The target is a HAD-IB family hydrolase from Gammaproteobacteria.

Target sequence: MNEVAAFFDVDETIINFKSMFSFYEYWCKEKGLLTQYSEYTSRLKQDMQSGKRRELLNKDYYQQFTHVHLDALKKSGQEWFQQCLNKNIFISETISELRFHQKNGITPVFVSGSMLPVLQPIADHLGVKNIICAPLIINEEGVLTGKIGTPQTIGSGKKEALLSFCDENDIRAEDCYAYGDDISDIPMLEATGHPVCVGKNIRLMDYAALKGWRNI

Starting nanobody sequence: QVQLVESGGGSVQAGGSLRLSCAASGKTSDLYRMGWFRQAPGKEREGVAALSWKNGKTYYADSVKGRFTVSLDNAKNTVYLQMNSLKPEDTALYYCAAGSNYSGGSRVDFNVDYWGQGTQVTVSA

All structures, and all gains and losses described here, are computed rather than measured.

## Trial 1: R33→K and G105→T

In the starting binder, R33 in CDR1 forms a salt bridge with target E168, while G105 in CDR3 only grazes target C133, P135, T150 and P151. With R33→K and G105→T, predicted affinity rises, and both changes are kept.

K33 preserves the salt bridge. T105 hydrogen-bonds to the backbone of target P151 and rests against P151, T153 and A161. Binder Y32 gains a hydrogen bond to target E168, and binder G104 a backbone bond to target I131. Threonine plausibly fills space that glycine leaves empty, though neither change is tested alone.

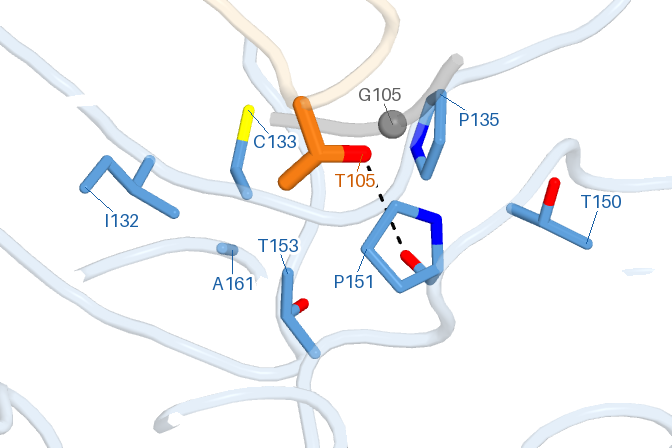
G105→T near target P151, T153 and A161, with the old side chain gray, the new one orange and target residues blue. Only one of the repeated predictions is pictured each time, with dashes for its possible hydrogen bonds; the text counts only contacts that most of the models share.

## Trial 2: N55→K and Y59→S

Both changes lie in CDR2, where N55 hydrogen-bonds to target D170 and the E168 backbone, and Y59 leans on E168. The pair is predicted to be advantageous and is carried forward.

K55 forms a salt bridge with target E3 and touches N169, while S59 has no steady partner. Binder K54 loses its own bridge to E3, and binder G104 adds a backbone bond to target C133. With so many contacts traded, the source of the gain is unclear.

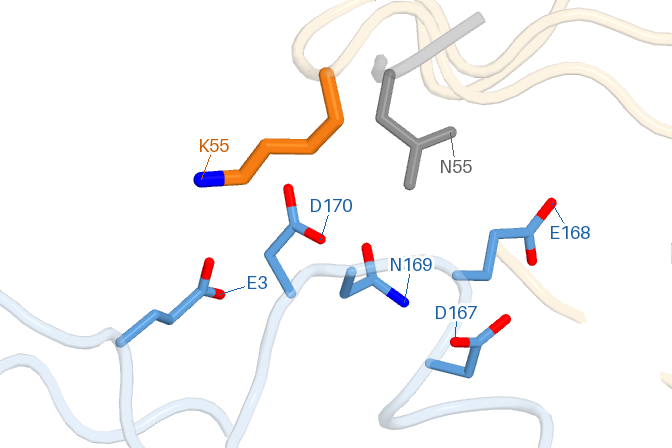
N55→K among target E3, E168, N169 and D170.

## Trial 3: R107→S

Serine replaces CDR3 residue R107, which forms a salt bridge with target D167 and lies against E168. Computed binding goes down sharply, and the change is dropped.

S107 makes no lasting contact, and binder Y32, Y102 and G104 lose hydrogen bonds. The long, positive arginine appears to suit this acidic target helix, and may also steady the rest of the interface.

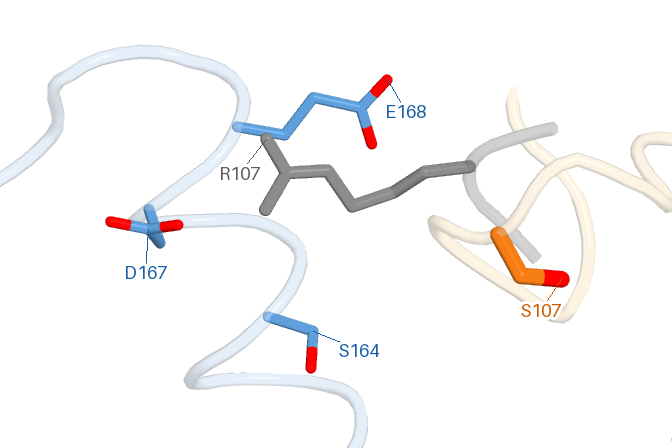
R107→S beside target S164, D167 and E168.

## Trial 4: S103→F

S103 in CDR3, which sits against target L116, becomes phenylalanine. This is predicted to be harmful, so serine stays.

F103 still meets L116 but finds no new partner, and hydrogen bonds from binder Y32 to target E168 and from binder G104 to target C133 disappear. Although leucine is a natural neighbor for a hydrophobic ring, the extra bulk probably nudges the loop out of position.

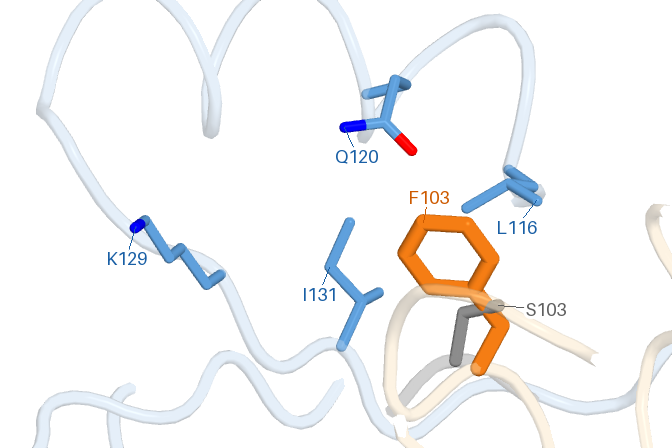
S103→F near target L116, Q120, K129 and I131.

## Trial 5: Y32→T and R107→S

Y32 in CDR1 hydrogen-bonds to target E168 and N169, and binder R107 pairs with target D167. Shortening them to threonine and serine makes predicted affinity fall far below that of the best design so far. Neither change is kept.

Neither new residue holds a contact. The binder shifts, gaining a salt bridge from framework E44 to target K147 but losing CDR3 backbone bonds to target N130 and I131. Because R107→S is already very costly alone, the effect of Y32→T cannot be separated.

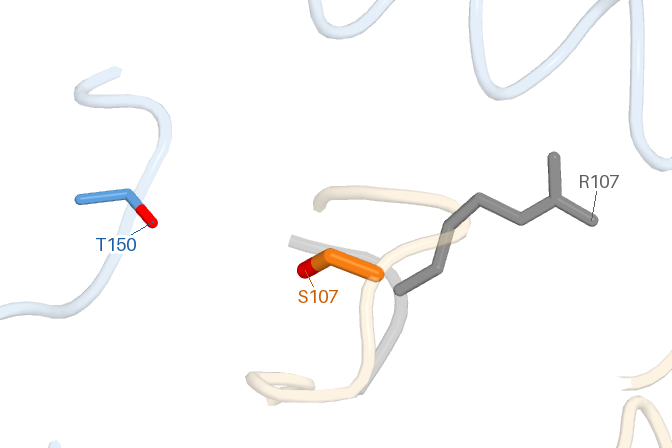
R107→S and target T150, with the old binder laid onto the new pose.

## Trial 6: K55→S and R107→K

Binder K55, which bridges to target E3 and touches N169, becomes serine. Binder R107, which engages target D167 and E168, becomes lysine. The combination is predicted to be severely damaging and is set aside.

S55 bonds to the target E168 backbone in place of the E3 bridge. K107 retains the D167 bridge but loses contact with E168. Charge alone may not replace arginine's broad guanidinium group, although K55→S could share the blame.

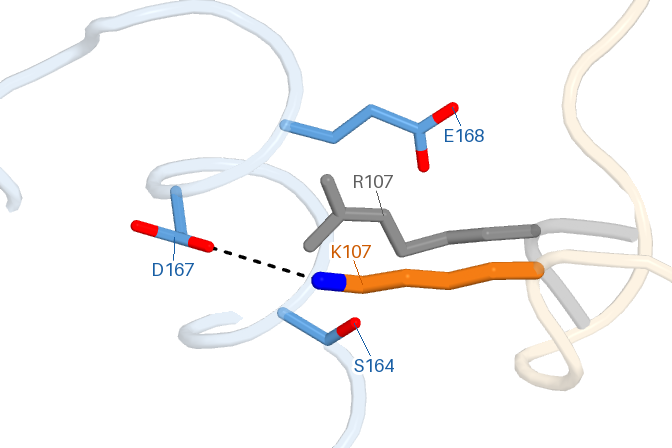
R107→K beside target S164, D167 and E168.

## Trial 7: Y32→F and Y102→R

Two binder tyrosines change. Y32 bonds to target E168 and N169. Y102 in CDR3 nestles against target N130, I132 and F165, with its backbone bonded to N130 and I131. Predicted affinity falls steeply, and both tyrosines stay.

The variant cannot be placed reliably on the target, so its contacts are unknown. Removing a bonding hydroxyl and bringing a charge to a largely hydrophobic patch could both contribute.

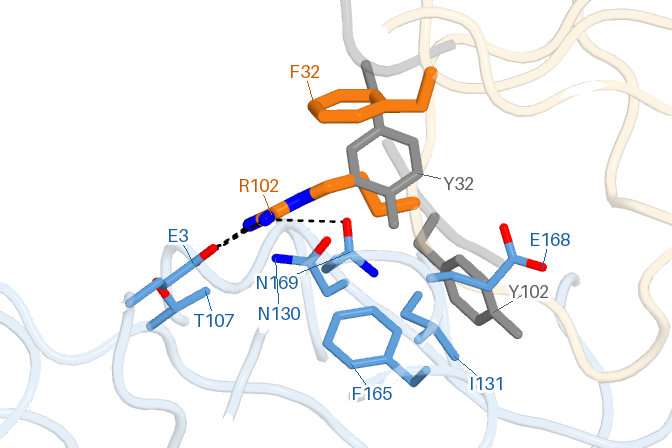
Y102→R and Y32→F with target N130, I131, F165, E168 and N169.

## Trial 8: Y32→F

Made alone, Y32→F removes only the binder hydroxyl that bonds to target E168 and N169. Computed binding goes down by a large margin, and the change is discarded.

F32 merely brushes N169, and the backbone bond between binder G104 and target C133 is lost. The ring alone is apparently not enough: this polar end of the target helix seems to need a hydrogen-bonding partner.

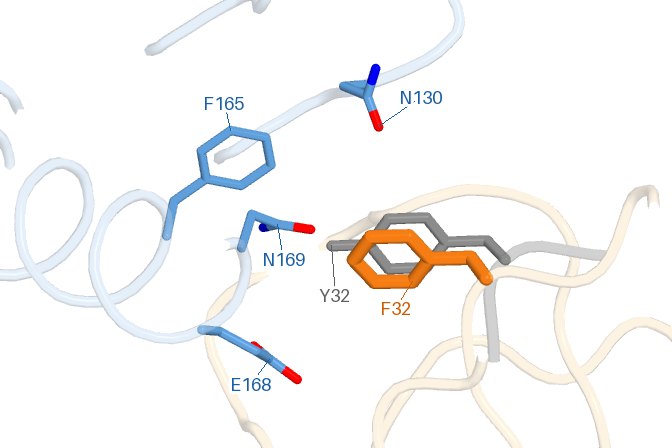
Y32→F near target N130, F165, E168 and N169.

## Trial 9: S52→T

S52 in CDR2, now only in glancing contact with target E168, becomes threonine. The change is predicted to be helpful and joins the best design so far.

T52 settles against E168. Binder K55 also gains a bond to the target N169 backbone, and binder T105 gains contact with target P135. The added methyl group likely tightens the fit without giving up the hydroxyl.

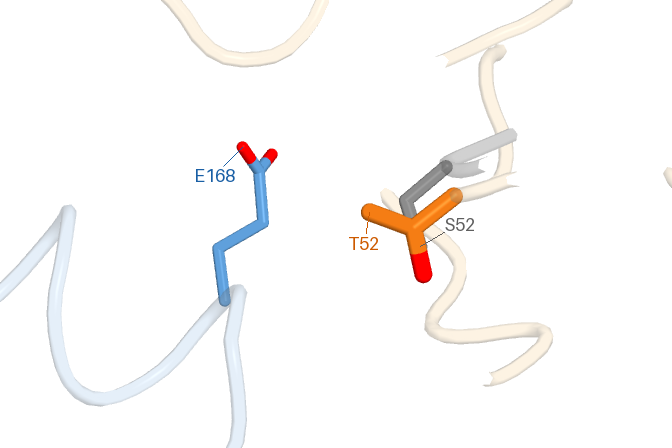
S52→T next to target E168.

## Trial 10: S59→R and T105→L

Binder S59 scarcely reaches target E168, while binder T105 rests on target P135 and P151 and now bonds to the T150 backbone. Replacing them with arginine and leucine is predicted to be very harmful, and neither is retained.

R59 gains a salt bridge with target D167, but L105 keeps only the P135 contact, and CDR3 backbone bonds to target N130 and C133 vanish. Leucine, larger and lacking a hydroxyl, may unseat the loop, though R59 could also be at fault.

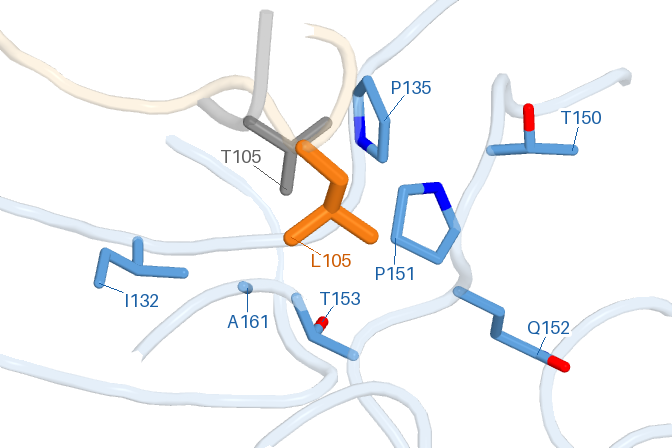
T105→L among target P135, T150, P151 and T153.

## Trial 11: S103→G and G104→L

These CDR3 neighbors have different roles: S103 touches target L116, and G104 pairs its backbone with those of target I131 and C133. With glycine at 103 and leucine at 104, predicted affinity falls greatly, so the pair is dropped.

G103 has no stable contact. L104 reaches target P135 but loses the backbone pairing. The two chains probably run too close here to admit a side chain, and losing the L116 contact may add to the cost.

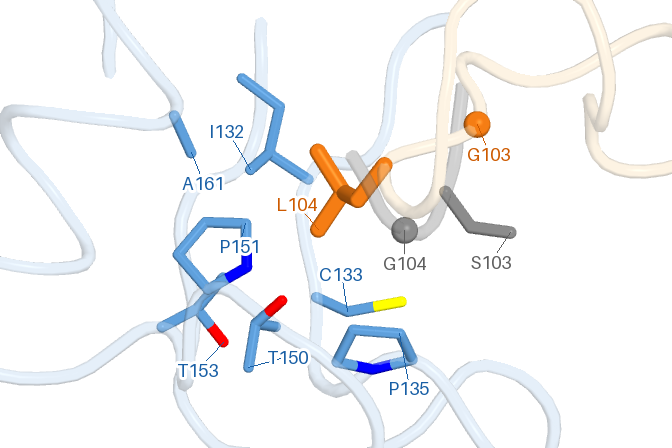
G104→L and S103→G near target I132, C133 and P135, with the old binder laid onto the new pose.

## Trial 12: S59→R and G104→A

Binder S59, at the edge of target E168, becomes arginine. Binder G104, backbone-bonded to target I131 and C133, becomes alanine. Computed binding goes down heavily, leaving the best design so far unchanged.

R59 bridges to target D167 and E168, yet A104 loses the backbone bonds and only skims target P135 and T150. This suggests that even a methyl group is too much at 104, although neither replacement of that glycine is tested alone.

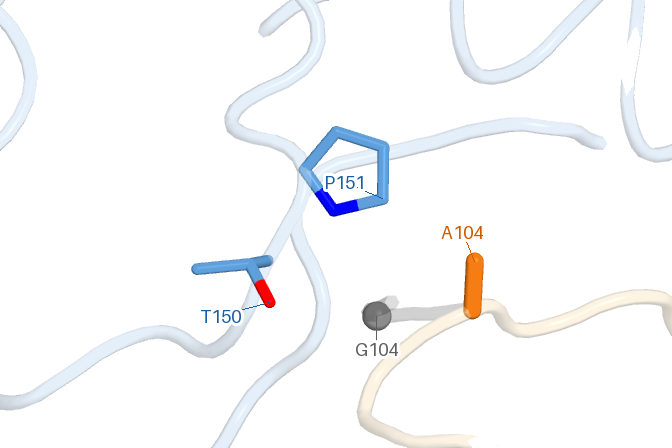
G104→A near target T150 and P151, with the old binder laid onto the new pose.

## Trial 13: Y102→D and R107→K

Aspartate replaces binder Y102, which covers target N130, I132 and F165. Lysine replaces binder R107, which now bonds to target S164 as well as engaging D167 and E168. Together they are predicted to be highly damaging and are not adopted.

No dependable binding arrangement emerges, so contacts cannot explain the result. A small acid is presumably a poor match for I132 and F165, and lysine offers fewer hydrogen-bonding options than arginine.

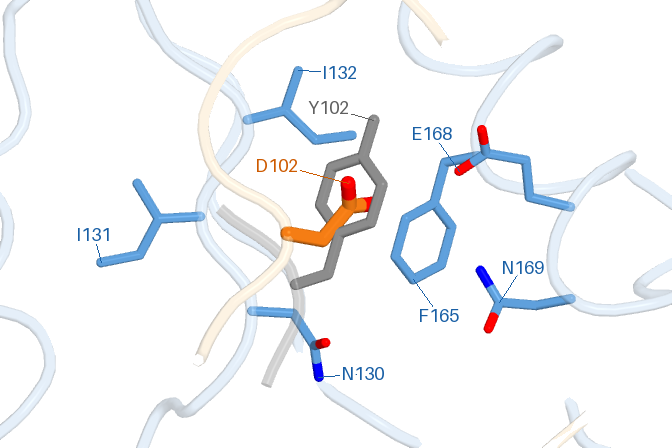
Y102→D near target N130, I131, I132 and F165.

## Trial 14: T105→L and N111→P

In CDR3, T105 contacts target P135, P151 and the T150 backbone, while N111 just grazes target L116. Leucine and proline at these positions bring a large fall in predicted affinity, and both are rejected.

The binder moves on the target, leaving L105 faintly touching T150 and P111 without a steady partner. New links from binder D30 to target K129 and from binder N101 to target Q120 do not compensate. Leucine again seems a poor fit, but proline may also distort the loop.

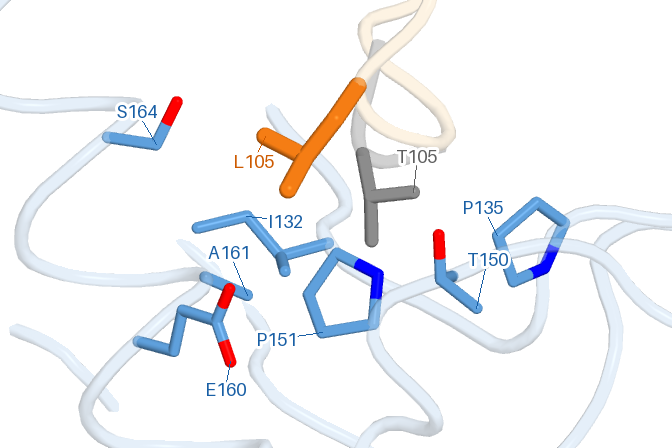
T105→L near target P135, T150, P151 and A161.

## Trial 15: K55→G and S103→A

Glycine replaces binder K55, which bridges to target E3, bonds to the N169 backbone and touches D170. Alanine replaces binder S103 beside target L116. Computed binding goes up, and both changes are carried forward.

G55 has no steady contact, A103 remains against L116, and binder N101 gains a bond to the target K129 backbone. Alanine may suit the leucine by being nonpolar without phenylalanine's bulk. Neither change can claim the gain alone, but the K55 contacts appear dispensable in this combination.

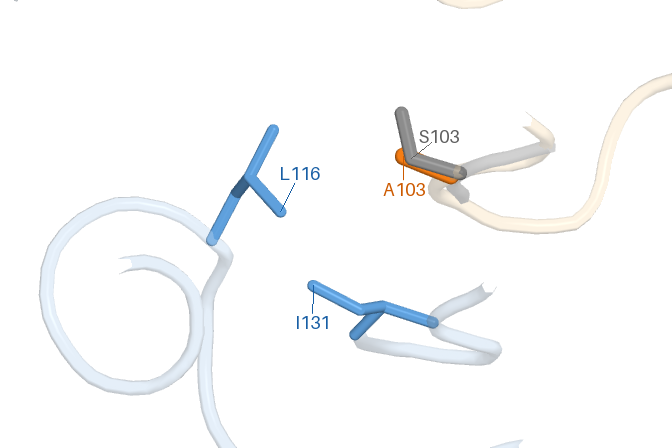
S103→A beside target L116 and I131.

## Trial 16: Y102→R and T105→D

Charged residues replace binder Y102, which lies against target N130, I132 and F165, and binder T105, which contacts target P135, T150 and P151. Predicted affinity falls sharply, and neither change is kept.

R102 gains a salt bridge with target E3 and hydrogen bonds to N130 and N169, but gives up the I132 contact and the I131 backbone pairing. D105 retains only P135, and binder G104 loses its bond to target C133. The new polar contacts seem unable to offset a poorly seated CDR3.

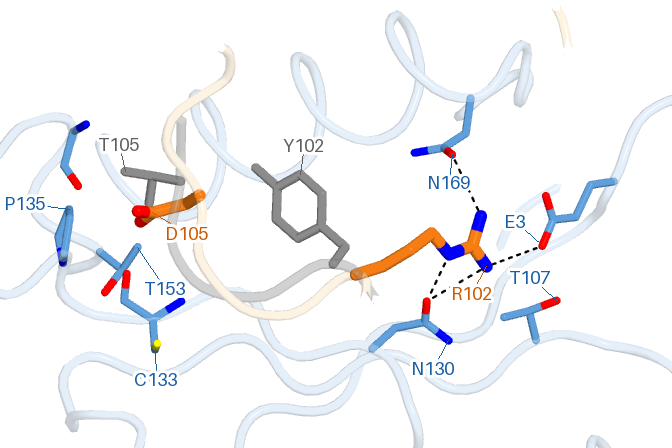
Y102→R and T105→D with target E3, N130, P135, P151 and N169.

## The final design and what the target favors

The best design overall comes from trial 15 and carries R33→K, S52→T, N55→G, Y59→S, S103→A and G105→T. Its predicted binding is far better than that of the starting design, and its interface is modelled with confidence.

Final sequence: QVQLVESGGGSVQAGGSLRLSCAASGKTSDLYKMGWFRQAPGKEREGVAALTWKGGKTSYADSVKGRFTVSLDNAKNTVYLQMNSLKPEDTALYYCAAGSNYAGTSRVDFNVDYWGQGTQVTVSA

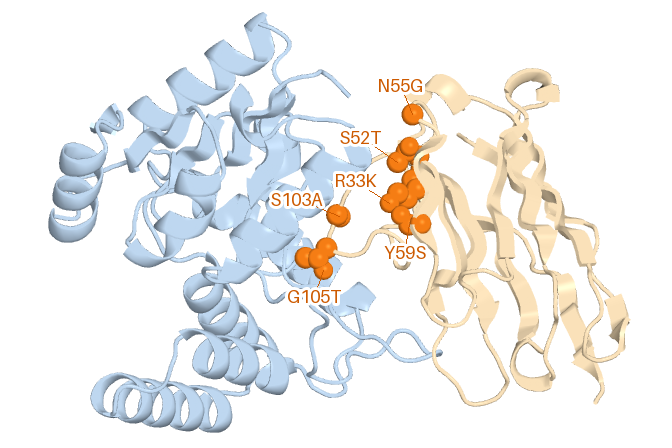
The final complex, with the target pale blue, the binder pale orange and side chains that differ from the start as orange spheres.

The predictions favor a CDR3 whose backbone pairs closely with target N130, I131 and C133. In the binder, that means tyrosine at 102 against target I132 and F165, a small side chain such as alanine at 103 against target L116, and glycine at 104. Binder position 105 suits a compact hydrogen-bonding residue, threonine, beside target P135, T150 and P151. Most of these preferences are inferred from paired changes.

The other anchor is the acidic target stretch from S164 to D170. Here, single changes support three binder features: the hydroxyl of Y32, the long positive side chain of R107, and threonine over serine at 52. Binder K33 and K57 add salt bridges, while positions 55 and 59 can stay small.

The predictions disfavor bulk at binder position 103 and the loss of Y32 or R107. They also disfavor every tested design with a charge at 102, a side chain at 104, or leucine or aspartate at 105. An added salt bridge does not rescue computed binding in any trial where the CDR3 backbone pairing is disrupted.